Student: The target is a NIPSNAP domain-containing protein from a Chloroflexota bacterium.

Target sequence: MAIINRRTFYAKVGQAGPLVAHLREFGKITAQHGMALKQRILTDHQSGRTDRVVWEWEVESMAELDMEALVAGNQAAADAFSKWERTMNGMIEYAEVENWKVE

Starting nanobody, numbered sequentially: QVQLVESGGGLVQAGGSLRLSCAASGSRIIDNDVGWYRQAPGKQRELVAAIYLFFYTEYADSVKGRFTISRDNAKNTVYLQMNSLKPGDTAVYYCNLELSGDRERYDYWGQGTQVTVSS

Co-folded model of the target and the binder:
Amino acid sequence: MAIINRRTFYAKVGQAGPLVAHLREFGKITAQHGMALKQRILTDHQSGRTDRVVWEWEVESMAELDMEALVAGNQAAADAFSKWERTMNGMIEYAEVENWKVE
Amino acid sequence: QVQLVESGGGLVQAGGSLRLSCAASGSRIIDNDVGWYRQAPGKQRELVAAIYLFFYTEYADSVKGRFTISRDNAKNTVYLQMNSLKPGDTAVYYCNLELSGDRERYDYWGQGTQVTVSS
Repeated sequence: MAIINRRTFYAKVGQAGPLVAHLREFGKITAQHGMALKQRILTDHQSGRTDRVVWEWEVESMAELDMEALVAGNQAAADAFSKWERTMNGMIEYAEVENWKVE
Repeated sequence: QVQLVESGGGLVQAGGSLRLSCAASGSRIIDNDVGWYRQAPGKQRELVAAIYLFFYTEYADSVKGRFTISRDNAKNTVYLQMNSLKPGDTAVYYCNLELSGDRERYDYWGQGTQVTVSS
């Protein structure tokens, strides 16, 4: 069963571009620690929603969204994600999270 | 319906320790940012500690080094370990989950648990 976990970020003024780059850094961290994660980044294309950045993970179950299980006790990975998250939090005003089942 | 039930509060002497628990139902803590807030009589509710989805943690300056937030996703429970308690820590402590979807109503709160620290 495929699930799309979607985060819609409302970026602070001037931060949408930097946020896109920072979301790509998350993918590098997962790769550096041997974690496979299907993810994509979406931005507005001519719909007038330029303050929004969408981040999606495609997973086979809700259990695959559990970050503790994903890092599996790898403290170096957890520390890297923590530092990454502190930076991300400074780029956004607000985020929305949804889970969508792929039919 | 999301429900949060805090426990573990009580009366403790200064220098003592308490561990607060917040059991969540109706939503998973792994989908949310999770925090502990406190409110003393006559004061505004203030953030004590938060743990974010990707392991980032924040603490109020007044509790850094003494309090530790943690979570147990299997039990859908958030903890606040409070060490070296001071009378100024006396307050009602509230668990909070921040949910998405409704910008006007995306936070959930428990009923709170009283912590009283005697001199």

Tutor: Every structure here, and every gain, loss or tie, is computed rather than measured.

Student: What does S100A do? The binder's S100, in CDR3, rests against target E96.

Tutor: The calculation is indifferent, so the starting design remains the baseline. Alanine touches target V97 instead, and binder R28 leaves target M62. The serine hydroxyl seems dispensable.

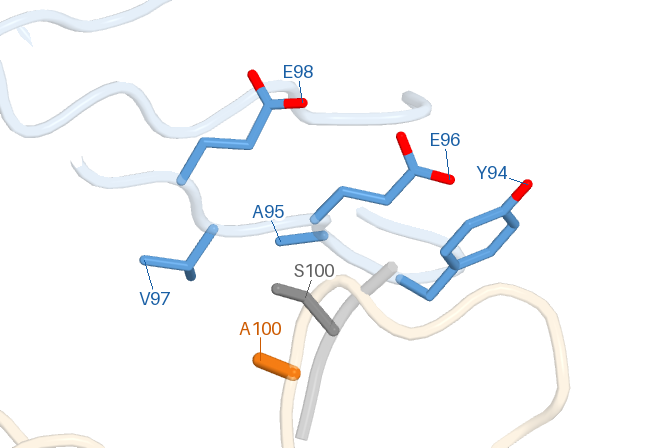
S100A beside target Y94 to E98, with the old side chain gray, the new one orange and target residues blue. Each close-up shows one of several predicted models, with close polar atoms joined by dashes; the text counts only contacts that most of the models share.

Student: And D33P+S100A? The binder's D33, in CDR1, sits near target E85, another negative charge.

Tutor: This mutant is favored and becomes the baseline. P33 has no lasting target contact, A100 lies against target Y94 and E96, and binder D31 gains a salt bridge to R7, packing with V97 and a hydrogen bond to N99. Since S100A alone is neutral, D33P probably drives the gain, perhaps by relieving repulsion.

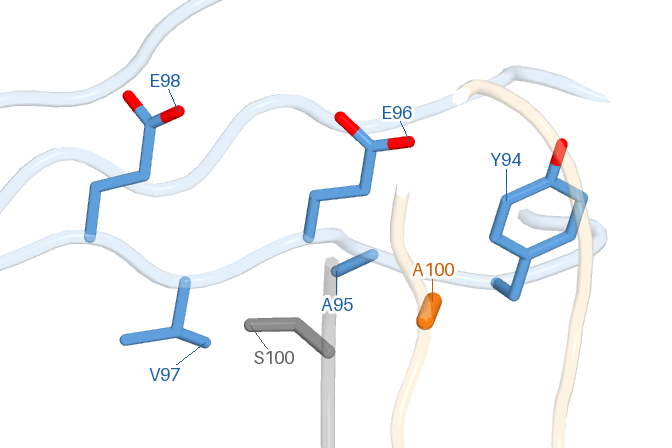
The S100A substitution with target Y94 to E98.

Student: What about L53R in CDR2, where the leucine's backbone hydrogen-bonds to target E85?

Tutor: The calculation strongly disfavors it. The mutant cannot be placed reliably on the target, so there are no contacts to interpret. A long, charged side chain may fit poorly here.

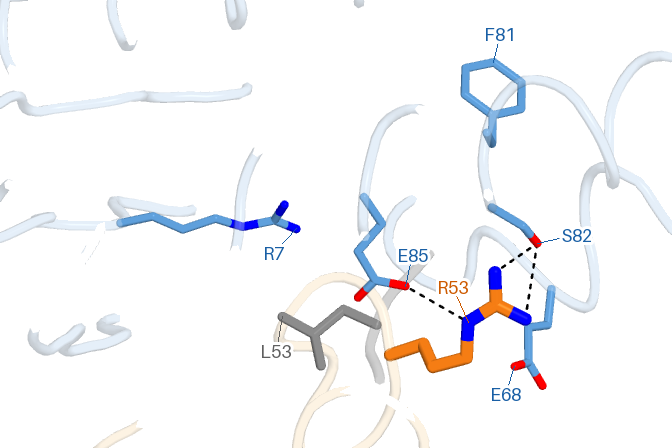
L53R with target R7, E68, F81, S82 and E85.

Student: Next is Y52M+Y56D, in CDR2. Y52 lies against target E85 and N89, while Y56 touches E85 and R86 and hydrogen-bonds to E85 through its backbone.

Tutor: It is heavily disfavored. M52 only grazes its partners, though D56 keeps the old contacts and adds a hydrogen bond to target N89. Binder F54 gains target R7 but loses F26 and its backbone bond to S82, and binder F55 loses A78. Removing both rings may unsettle the loop, but I cannot divide the blame.

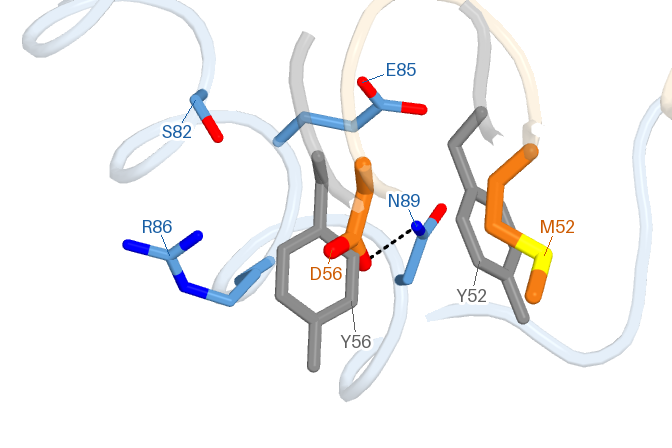
Y52M+Y56D with target S82, E85, R86 and N89.

Student: How does T57K fare? That CDR2 threonine has no persistent contact with the target.

Tutor: It too is strongly disfavored. Lysine just brushes target S82, while binder R28 loses M62, Y52 loses E85, and F54 trades its S82 backbone bond for contact with R7. Threonine, which suits extended backbones, may support the loop's shape.

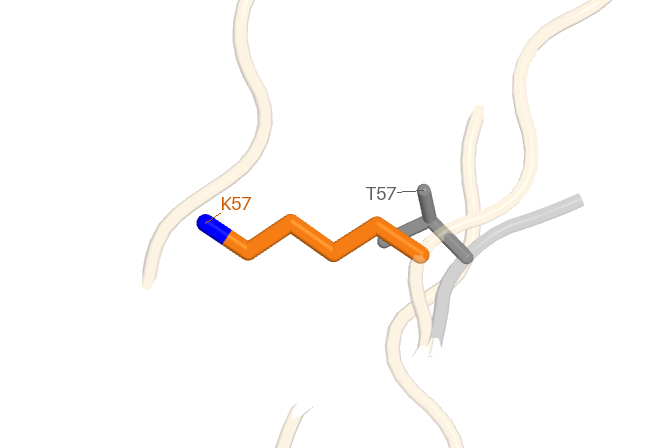
T57K, with no target residue near enough to draw.

Student: What of D102N in CDR3? The aspartate's backbone hydrogen-bonds to target E96.

Tutor: The calculation sees little difference, and the baseline stays. N102 hardly reaches E96, and binder R103 loses its salt bridge to target D51 and backbone bond to Y94. Having one less acid near E96 might offset those losses.

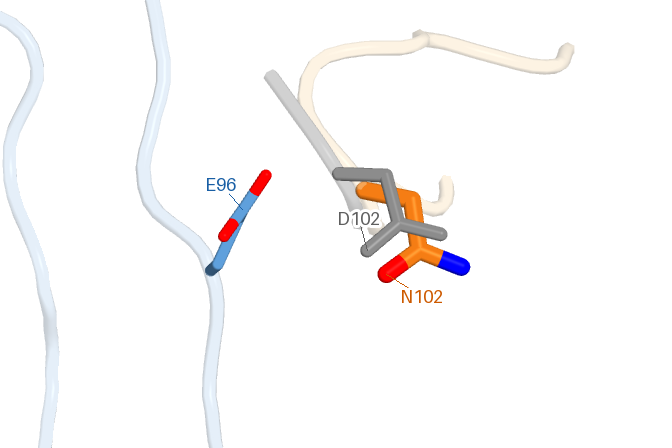
D102N beside target E96.

Student: Now F54L. This CDR2 ring sits among target F26, W55, W57, M67, W84 and E85, with backbone bonds to S82 and E85.

Tutor: Leucine is disfavored by a wide margin. It loses target W55, M67 and the S82 bond. Binder D31 also loses R7, Y52 loses E85, and F55 loses its own S82 bond. Though hydrophobic, leucine probably underfills this aromatic pocket.

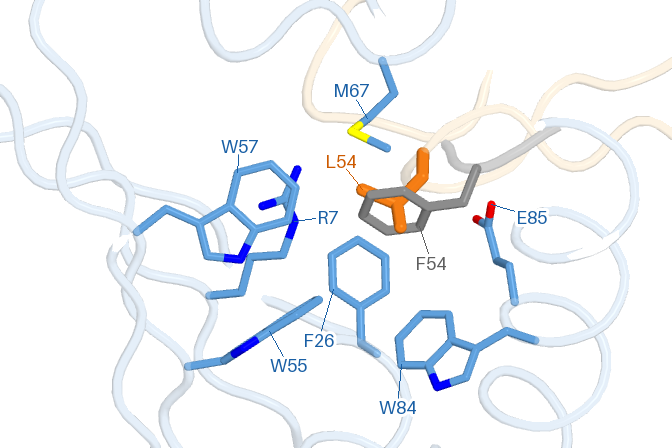
F54L with target R7, F26, W55, W57, M67, W84 and E85.

Student: And R28Q+Y52M? R28, in CDR1, leans on target M62, and Y52 on E85 and N89.

Tutor: The pair is strongly disfavored. Q28 holds no contact and M52 scarcely makes any. Binder D31 loses its bond to target N99, and F54 again gains R7 while losing F26 and the S82 bond. That shift recurs in both Y52M mutants, suggesting the tyrosine helps seat F54, though neither isolates it.

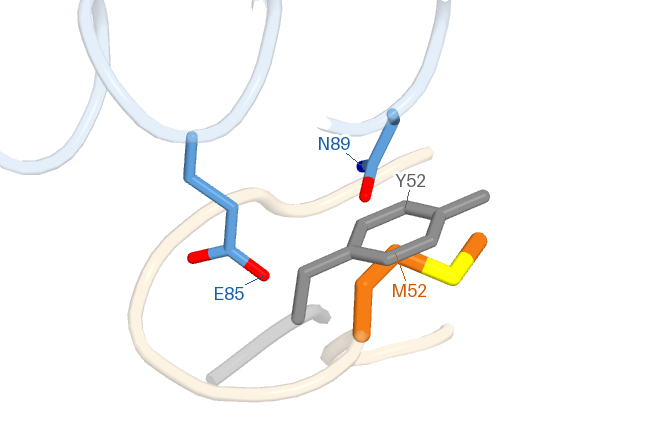
The Y52M substitution with target E85 and N89.

Student: What happens with L53I+F55Y? L53 has its backbone bond to target E85. F55 touches M67, E68, V71, A78, F81 and S82, with backbone bonds to S82 and E85.

Tutor: The calculation disfavors it. I53 adds contact with target R7, while binder D31 loses its salt bridge there. Y55 hydrogen-bonds to the backbone of M67 and E68 but gives up A78 and F81. Polar bonds may not repay lost hydrophobic packing, although either substitution could be responsible.

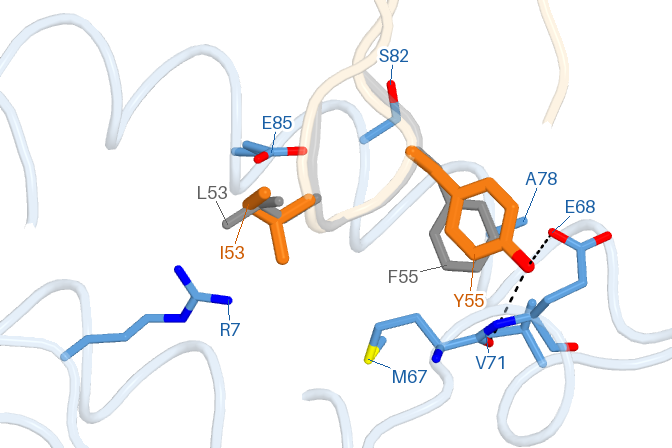
L53I+F55Y with target R7, M67, E68, V71, A78, S82 and E85.

Student: Then R28G+G101D. R28 touches target M62, and G101, in CDR3, only skims E96.

Tutor: This one is sharply disfavored. G28 loses M62, and D101 still only skims E96. Binder D31 loses target N99, Y52 loses E85, and F54 swaps F26 for R7. A floppier CDR1 or an added acid near E96 could each contribute.

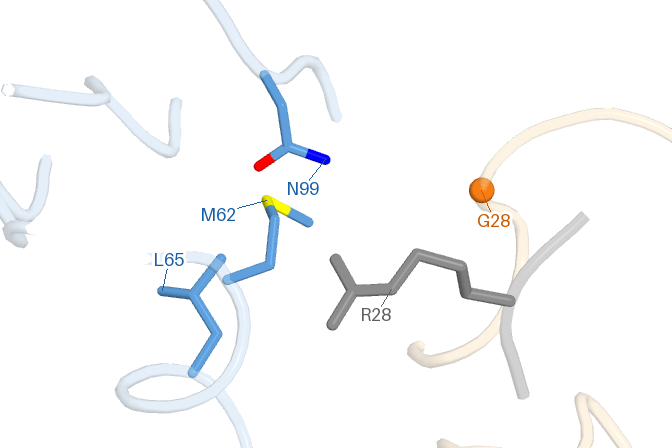
The R28G substitution with target M62, L65 and N99.

Student: What about G101R, replacing that same glycine at the edge of target E96?

Tutor: It is strongly favored and becomes the baseline. The contacts do not explain why: R101 hardly touches E96, and binder D31 loses its salt bridge to target R7. Longer-range attraction to the acidic surface or a stiffer CDR3 is possible.

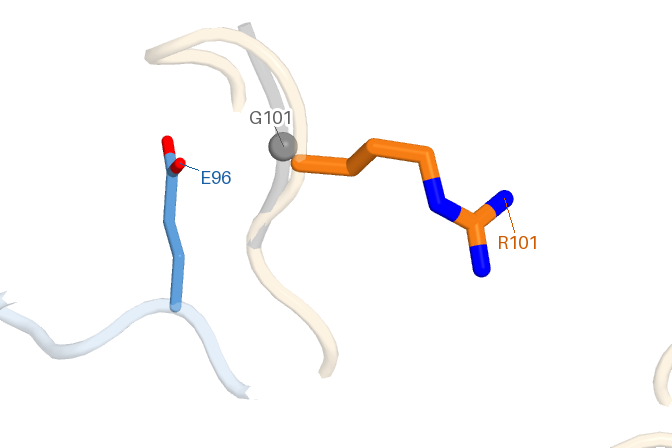
G101R beside target E96.

Student: And Y56D alone? The tyrosine lies along target E85 and R86, its backbone bonded to E85.

Tutor: It is disfavored. Yet D56 keeps those contacts and forms a salt bridge with R86, and binder T57 gains a backbone bond to R86. The ring's broad surface may be worth more than an exposed ion pair, especially with negative E85 adjacent.

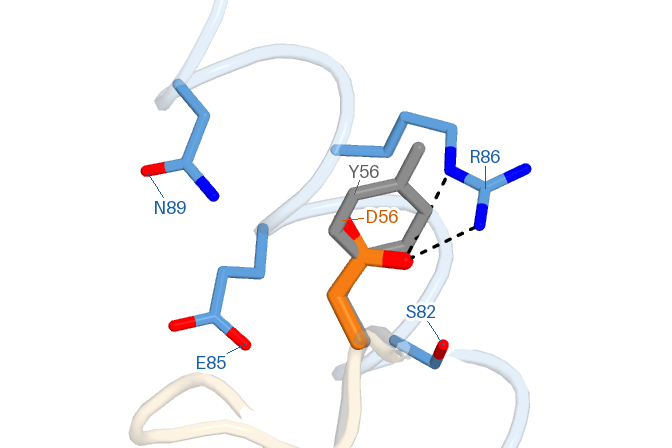
Y56D with target S82, E85, R86 and N89.

Student: Does E104K matter? That CDR3 glutamate has only a glancing contact with target E96.

Tutor: It is neither favored nor disfavored, so the baseline stands. K104 merely brushes target Y94 and E96. Evidently, extra positive charge does not help everywhere in CDR3.

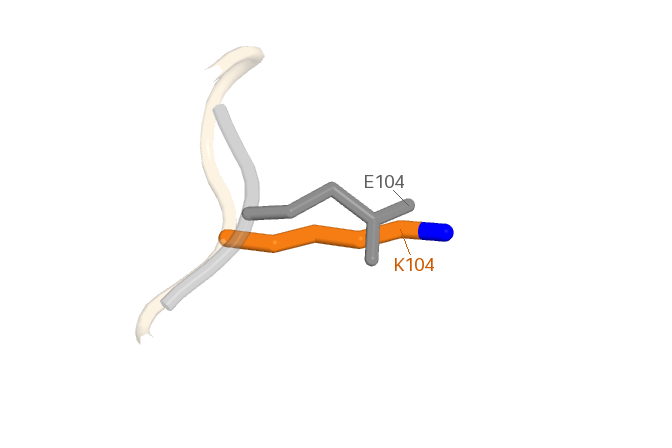
E104K, with no target residue near enough to draw.

Student: What does F54K do, replacing the ring that sits among target F26, W55, W57, M67 and W84?

Tutor: The calculation disfavors it heavily. Lysine keeps W57 and M67 and hydrogen-bonds to the backbone of target L65, but loses F26, W55, W84 and the S82 bond. Binder D31 regains R7 and L53 packs against E85 and M88, while Y52 loses E85. Like leucine, lysine probably cannot fill the pocket, and it brings a charge into it.

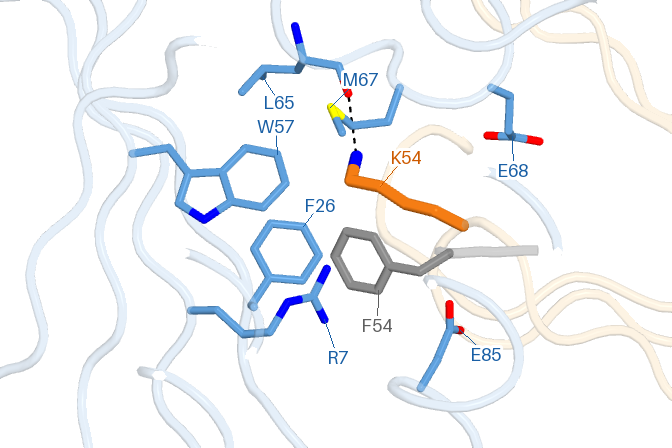
F54K with target R7, F26, W57, L65, M67, E68 and E85.

Student: How about Y56D+R103G? Y56 rests on target E85 and R86. R103, in CDR3, touches Y10, forms a salt bridge with D51, lies near positive R52, and has backbone bonds to Y94 and E96.

Tutor: It is strongly disfavored, more so than Y56D alone. Binder D56 and T57 engage target R86 as before, but G103 retains only the E96 bond. The extra penalty suggests that arginine anchors CDR3, despite the like charge nearby.

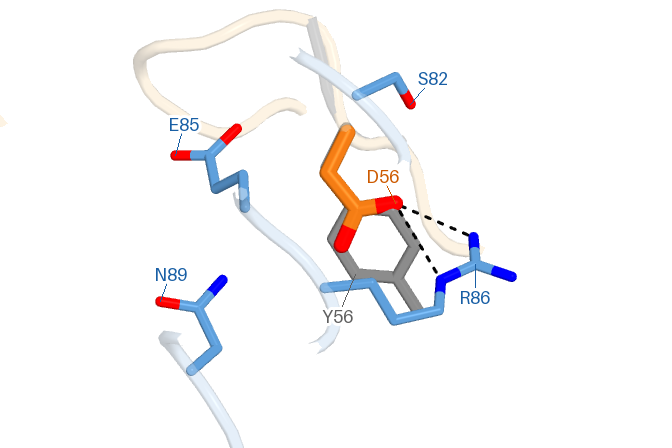
The Y56D substitution with target S82, E85, R86 and N89.

Student: And F54V+Y56W? F54 occupies the aromatic pocket, and Y56 lies on target E85 and R86.

Tutor: The calculation again disfavors it by a large margin. V54 touches target F26, M67, F81 and E85 but none of the tryptophans, and both it and binder F55 lose their S82 bonds. W56 adds contact with N89. Given the other substitutions at 54, valine is the likelier cause, but tryptophan is untested alone.

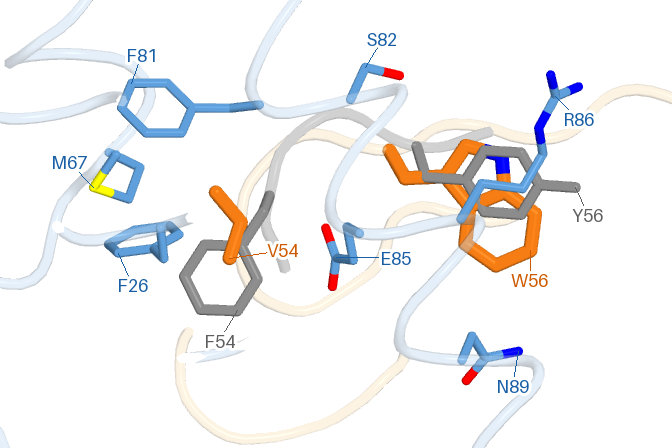
F54V+Y56W with target F26, M67, F81, S82, E85, R86 and N89.

Student: Which design comes out best overall?

Tutor: The one carrying D33P+S100A+G101R, which is strongly favored over the start and has a confidently predicted interface.

Final sequence: QVQLVESGGGLVQAGGSLRLSCAASGSRIIDNPVGWYRQAPGKQRELVAAIYLFFYTEYADSVKGRFTISRDNAKNTVYLQMNSLKPGDTAVYYCNLELARDRERYDYWGQGTQVTVSS

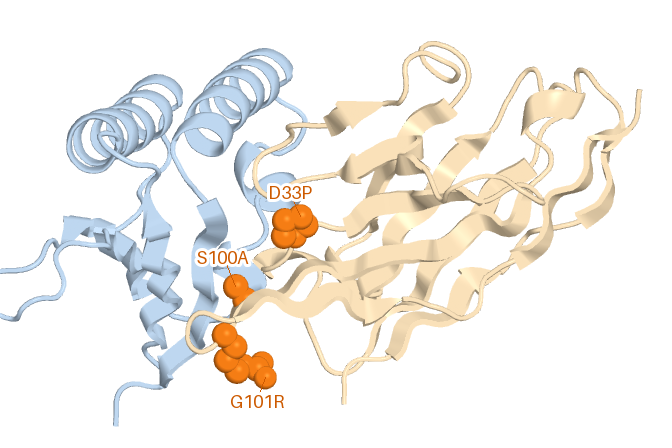
The final complex, with the target pale blue, the binder pale orange and the changed side chains as orange spheres.

Student: So what does this target want from a binder?

Tutor: The predictions favor an aromatic CDR2. The clearest case is phenylalanine at 54, filling the pocket of target F26, W55, W57, M67 and W84. Beside it, binder F55 covers target V71, A78 and F81, tyrosines at 52 and 56 flank E85, and the loop's backbone bonds to S82 and E85. Leucine at 53 and threonine at 57 are best kept.

In CDR3, the predictions favor arginine at 101, for unclear reasons, and apparently at 103, which pairs with target D51. Positions 100, 102 and 104 tolerate the substitutions tried. In CDR1, proline looks preferable to aspartate at 33. Binder R28 on target M62, D31 on N99, and framework R71 and N73 around E68 also contribute contacts, though none is tested alone.

Avoid non-aromatic residues at 54, arginine at 53, lysine at 57 and aspartate at 56. A new salt bridge or hydrogen bond does not by itself improve predicted binding, particularly when it costs an aromatic ring.